Interviewer: Which surface does this 64-residue minibinder cover on its target, a 3-oxoacyl-[acyl-carrier-protein] synthase III family protein from Gammaproteobacteria?

The target is: MTKTINFGCIGYELGETCINLEDNISLCSDRKSQLFLRTMGFGTYYKTERTLGEIAQKSIEQSLEKSNLSPKDIDLVIYSSSTFGDRHGDAIDKEIARCLTNVGLEKVYPLGVYLSQCNNFFAALDIATQYIHSGRHQTILMVFTDRVLDESTRFKNLAINSDAAASCVLSTRSDLGLPLTVSGQNIKTHLTDADMINPNDNSLDKSIHDRYLTGISSVFGQMLTENKVTVNDINQVICHNFSYSALRQIATAININESLIFKENIQRFGHAYTCDTLINLNDYMNKSDINHEGQKVGVISTGLYFWGSALFTVKKEK

The starting binder is: MKDKYVTLEIDDQGSLVVVLRDKDGEEILSLVVDPEKVDKEILKEWEELDLDEDDFISFHLGMI

Folding the sequences together gives this model.
Amino acid sequence: MTKTINFGCIGYELGETCINLEDNISLCSDRKSQLFLRTMGFGTYYKTERTLGEIAQKSIEQSLEKSNLSPKDIDLVIYSSSTFGDRHGDAIDKEIARCLTNVGLEKVYPLGVYLSQCNNFFAALDIATQYIHSGRHQTILMVFTDRVLDESTRFKNLAINSDAAASCVLSTRSDLGLPLTVSGQNIKTHLTDADMINPNDNSLDKSIHDRYLTGISSVFGQMLTENKVTVNDINQVICHNFSYSALRQIATAININESLIFKENIQRFGHAYTCDTLINLNDYMNKSDINHEGQKVGVISTGLYFWGSALFTVKKEK
Amino acid sequence: MKDKYVTLEIDDQGSLVVVLRDKDGEEILSLVVDPEKVDKEILKEWEELDLDEDDFISFHLGMI
């Protein structure tokens, strides 16, 4: 029926400066927020002085280096940011053009995805899989690039934010060295929550909190149903680098033991907008002490009122 | 008499948690904390800040 979509070649670039949370905790003047940040599993974060296009370029270079992937193998680029549109430097389209030219993708059409907050990955994935299923494109590169634009917002929403870019490749080609297949991708939103959320306020109404968790259980449940699997079939869950407490709430919402959630990067770089789920998936797959063959990895991404999930299955060695 | 209070506990999964309880001792909400970051000064701060249900709800998801 539909062609198998292969996934991999994850590249990423963190900001060049590693900063200990304790060295800059004063950026957060609220004592309750400081207490939360100090006690919830965070440690260091990464900052860049480079542009969104410059860090995106570095992530793409890694994706192209990881296999026999050539720039000429790429049919479409999806270029994504949730921090896009600052007024620095050249116009945004010129920055994208420079980025793609520098990595040999100057003849590949760039398509933008910007409006789903930290769920931009699944918004982009949904579009990419439709292009592939329609037969219009075979091999798609996606890149996500974000940085803190106003340093006073570094610790906004009780998260530690790092600057990063991440990229990945989807293709129906089996000869590109893509170790995963992706299936059951779905996205959901509850747009009326937008008027109930104040982005300058660290508080959440209980009804928004509950709907957020329901959104997670909804997209994860649909992913399970579409793949004809149950929670007992899932070997690992990848999501954002939220606090230990947030991950406990997510585990409860999807009815898994929290030990199945990858949390090894919370201390290292915290939340990196859309990028942290991709980086976490990459780092999980690079763990050499695990036999990954045939594993089922559930991936979840969210904004405050956007949700996405898909199943990533590790290919068996032939 | 306070209607709600905060305690530090070890939960049934072995994690260190800060628990908001009602006057009957029933758990309202809890937060999983990093035991490597909790010391006597931090414990005093948890007790002094008089955290309420709205604080716990906000701290659960701390994001975006």

Designer: It covers target helices around K32, H209 and R248, plus nearby loops. Every structure and outcome here is computed, with no binding measured.

Interviewer: What do the binder swaps H60K and L61F do?

Designer: H60 touches target H209 and Q249; L61 meets target L204, H209 and Y212. The design is predicted to bind better and becomes the parent sequence, the base for further swaps. K60 keeps target Q249 and F61 keeps target H209. An aromatic ring may suit that histidine, but neither swap is isolated.

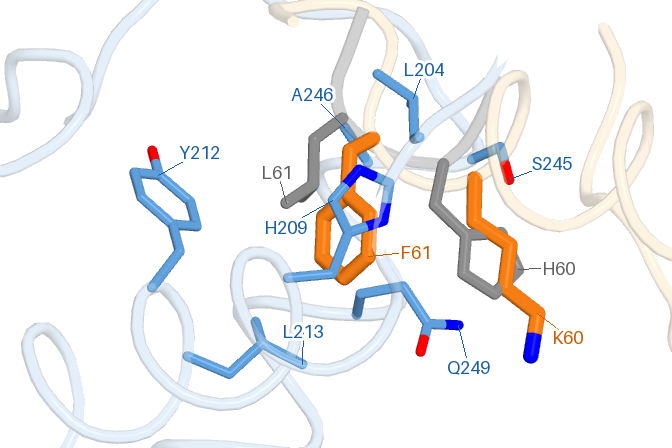
L61F and H60K near target H209, Y212 and Q249, with old side chains gray, new ones orange and target residues blue. Dashes in these pictures mark polar contacts in a single prediction; the description keeps to bonds found in a majority of the models.

Interviewer: And D11Q with V38A?

Designer: D11 forms a salt bridge with target R248, and V38 rests on target T39. This design is predicted to bind far worse. Both contacts largely vanish and the binder shifts, plausibly through lost charge and bulk.

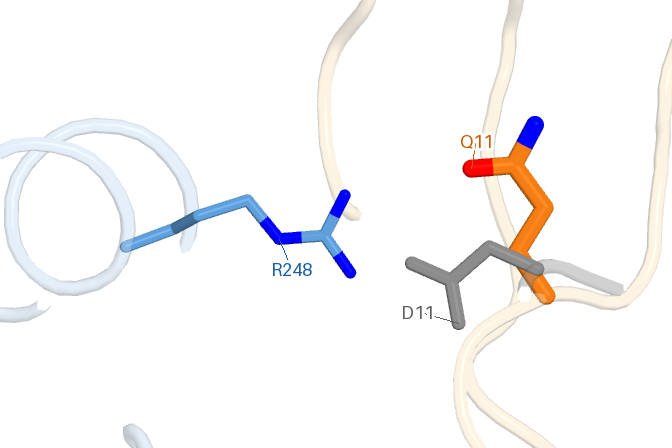
D11Q beside target R248.

Interviewer: What about V32L and F59P?

Designer: V32 lies against target Y244 and R248, F59 against target K32 and F36. The pair is predicted to bind worse. L32 adds target S245, but P59 loses both partners. Proline probably also disturbs the binder's second helix.

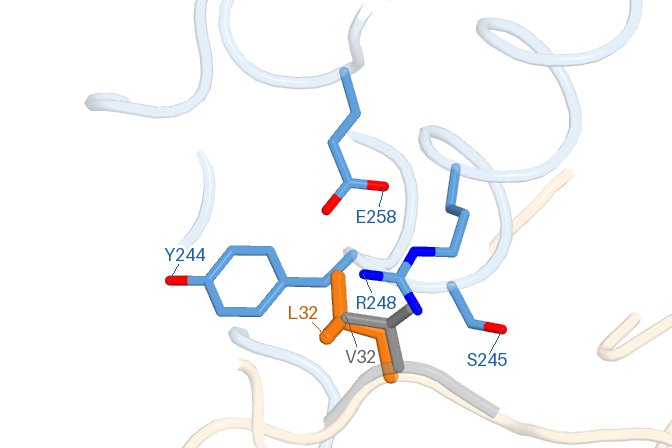
V32L near target Y244, S245 and R248.

Interviewer: How do D34N and L51I fare?

Designer: In the binder's loops, D34 bonds backbone to backbone with target T39 and touches G41 and Y244, while L51 meets target K32. The result is predicted to bind far worse. Those contacts all persist, so they don't explain it, though binder K37 loses its hydrogen bond to target F42.

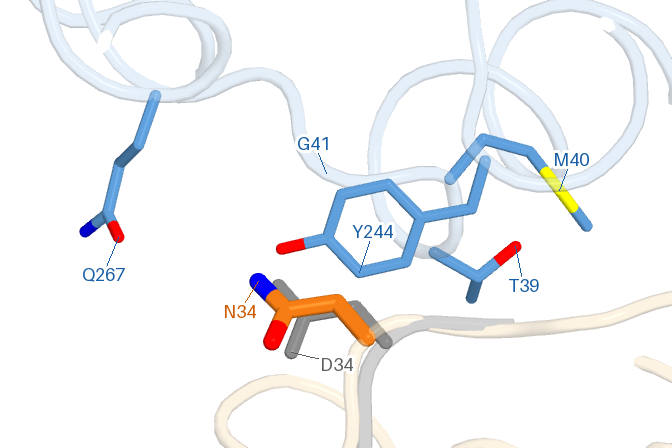
D34N near target T39, G41 and Y244.

Interviewer: What happens with Q13D and F61Y?

Designer: Q13 grazes target R248, N257 and E258; F61 leans on target H209. This version is predicted to bind far worse, although D13 gains a salt bridge to target R248 and Y61 adds target Q249. Burying tyrosine's hydroxyl may be costly.

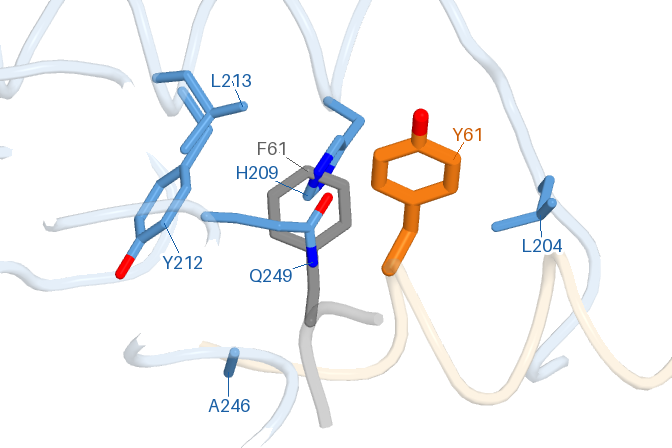
F61Y near target H209 and Q249.

Interviewer: And E45F with F61L?

Designer: E45, in the first helix, touches target L35 and pairs with R38; F61 contacts target H209. The design is predicted to bind far worse. Its placement is too uncertain to read contacts from, so blaming the removed charge or ring is conjecture.

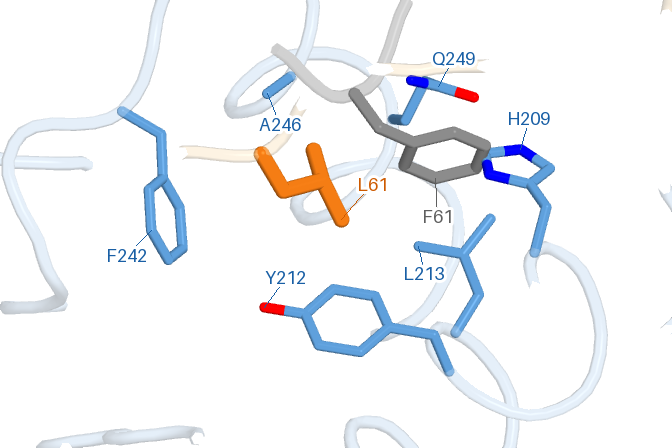
F61L near target H209, Y212 and L213.

Interviewer: What comes of K60R and I64T?

Designer: K60 rests on target Q249, and terminal I64 brushes target N157, L204 and L304. With these swaps, the binder is predicted to bind worse. R60 keeps its partner and T64's backbone bonds to target N157, leaving the decline unexplained.

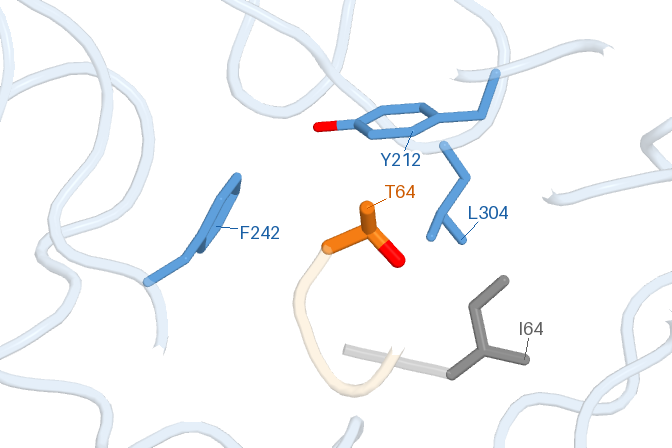
I64T near target Y212, F242 and L304, with the old binder laid onto the new pose.

Interviewer: How about W46Y and S58R?

Designer: W46 sits against target L35 and M40, while S58 skims target L158, S203 and L204. This design is predicted to bind better and becomes the parent sequence. Y46 keeps target L35 and hydrogen-bonds to T39. R58 forms a salt bridge with target D30, bonds to S33 and touches L158 and N202. Either residue's new polar contacts could help.

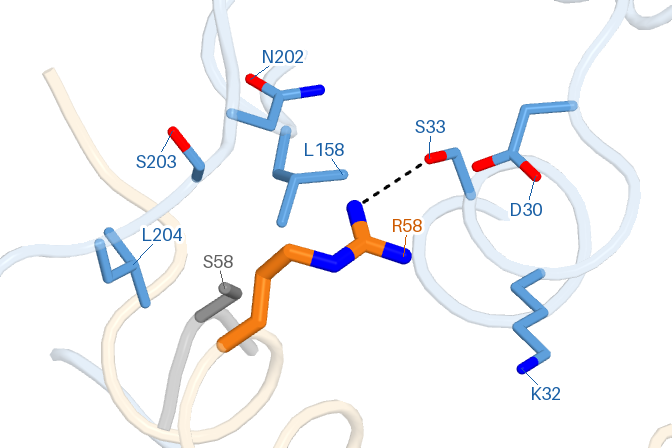
S58R near target D30, S33, L158 and N202.

Interviewer: What do K37M and F61Y give?

Designer: K37 bonds to the backbone of target F42, and F61 now touches target H209 and L213. The combination is predicted to bind far worse. M37 cannot make that side-chain bond, Y61 trades target L213 for Q249, and binder M63 loses its backbone bond to target N157. The hydroxyl is again a suspect, though not the only one.

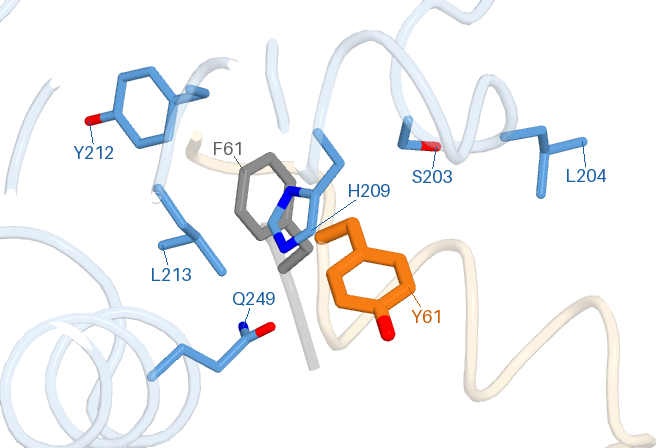
F61Y near target H209, L213 and Q249.

Interviewer: And K37Y with F59I?

Designer: K37 holds target F42's backbone; F59 covers target K32 and F36. This pair is predicted to bind far worse. Y37 bonds to target Q267 instead, and I59 exchanges target K32 for M40. Losing either original contact may matter.

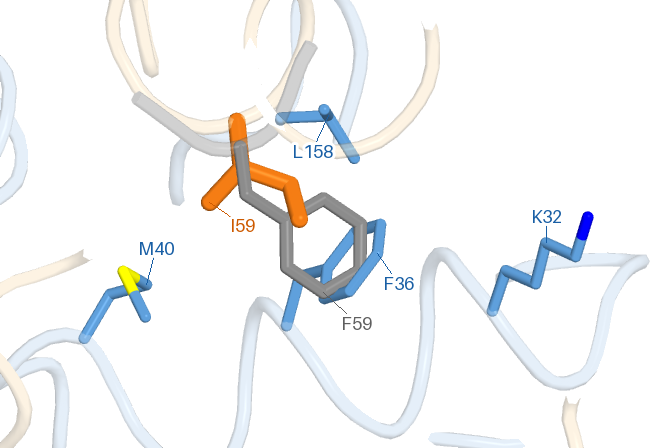
F59I near target K32, F36 and M40.

Interviewer: What about S15W and F59V?

Designer: S15, on the second strand, hydrogen-bonds to target R248 and E258, and F59 meets target K32 and F36. The design is predicted to bind worse. W15 gives up those bonds to rest on target Y244, while V59 touches target F36 and M40. Proline, isoleucine and valine all lose target K32, suggesting phenylalanine's reach matters.

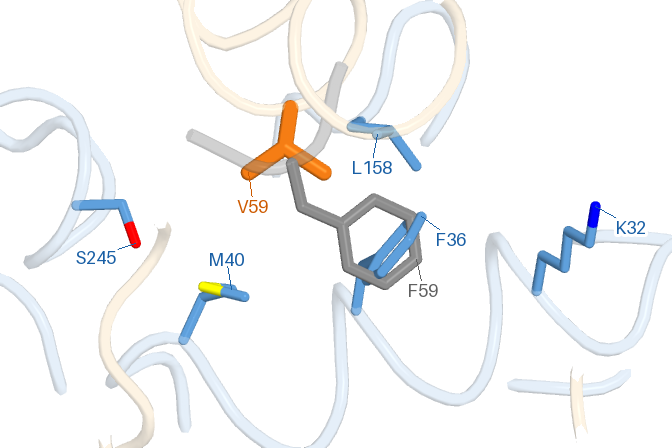
F59V near target K32, F36 and M40.

Interviewer: How do I57Q and M63G fare?

Designer: I57 has no consistent partner; M63 bonds through its backbone to target N157 and touches F242. This design is predicted to bind better and becomes the parent sequence. Q57 hydrogen-bonds to target H209, G63 pairs with the backbones of target N157 and L158, and binder D54 gains a salt bridge to target K206. Glycine's flexibility may let the tail settle closer, though glutamine could contribute too.

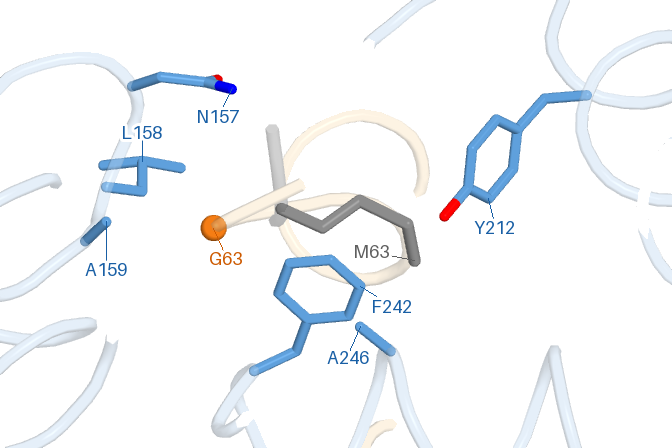
M63G near target N157, L158 and F242.

Interviewer: What happens with D34S and E45P?

Designer: D34 contacts target T39, G41 and Y244; E45 contacts target L35 and R38. The result is predicted to bind worse. S34 only grazes the target, P45's backbone bonds to target R31, and binder D11 loses its salt bridge. The loop may have lost an anchor, or proline may distort the helix.

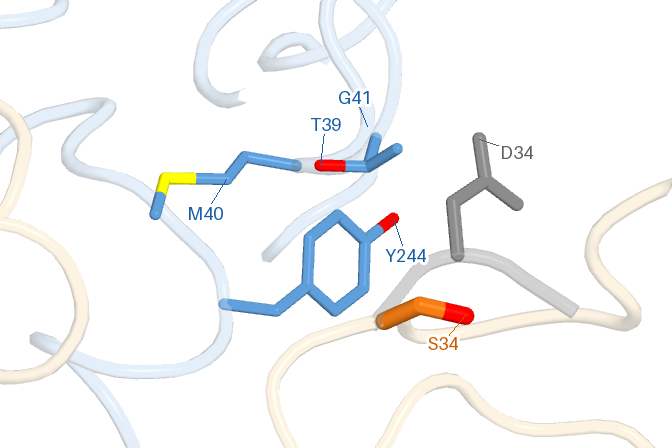
D34S near target T39, G41 and Y244.

Interviewer: And F61L with G63Q?

Designer: F61 nestles among target H209, Y212 and L213, and G63 bonds to target N157 and L158. This version is predicted to bind worse. L61 trades target L213 for A246 and Q249. Q63 touches target F242 but loses both backbone bonds, perhaps because a side chain crowds the tail.

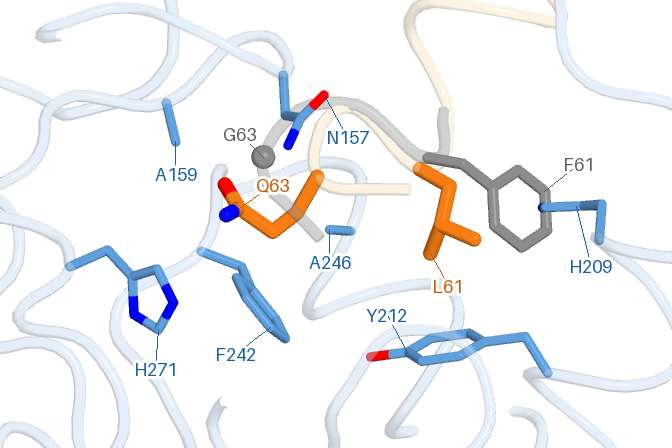
F61L and G63Q near target N157, H209, Y212 and F242.

Interviewer: What do V33R and D34A do?

Designer: V33 rests on target M40, and D34 meets target T39, G41 and Y244. The design is predicted to bind worse. R33 merely skims target R248, and A34 target Y244. Every replacement of D34 accompanies a decline, even asparagine with its contacts intact, so the charge may matter, although each comes with another swap.

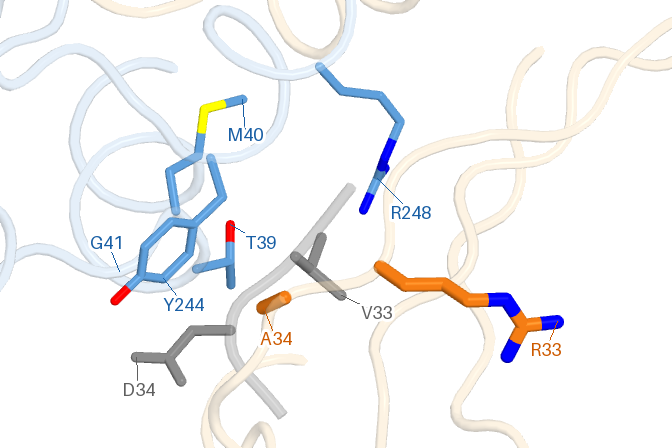
V33R and D34A near target T39, M40, Y244 and R248.

Interviewer: Which design is best overall?

Designer: The one carrying W46Y, I57Q, S58R, H60K, L61F and M63G. It is predicted to bind far better than the start, with a confidently modelled interface.

Its sequence is: MKDKYVTLEIDDQGSLVVVLRDKDGEEILSLVVDPEKVDKEILKEYEELDLDEDDFQRFKFGGI

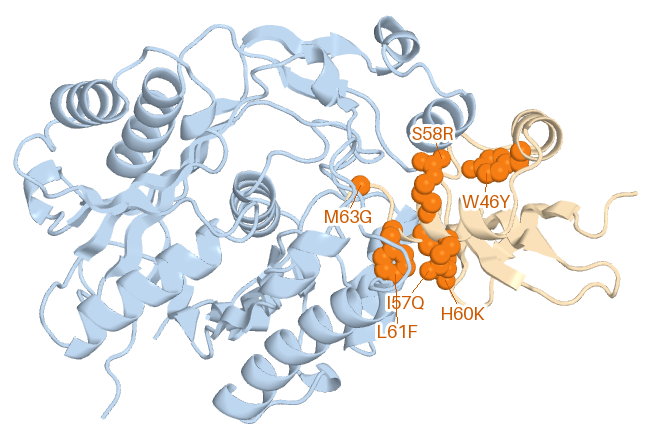
The whole final complex, with the target pale blue, the binder pale orange and side chains that differ from the start as orange spheres.

Interviewer: So what does this target want from a binder?

Designer: With swaps always paired, individual preferences are inferences. The predictions favor phenylalanine at binder 59, against target K32 and F36, and at binder 61, against target H209, Y212 and L213. They favor glycine at binder 63 for backbone pairing, and hydrogen-bonding side chains at binder 15, 37, 46 and 57. Binder K60 and R58 offer long side chains to target Q249 and L158, though R58's salt bridge is absent from the final model.

Acidic binder residues D11, E45, D54 and D55 complement target R248, R38, K206 and K32 respectively, while binder D34 sits against target T39. The predictions argue against neutralizing binder D11, D34 or E45, putting proline in the helices, shrinking either phenylalanine, or adding a hydroxyl at binder 61.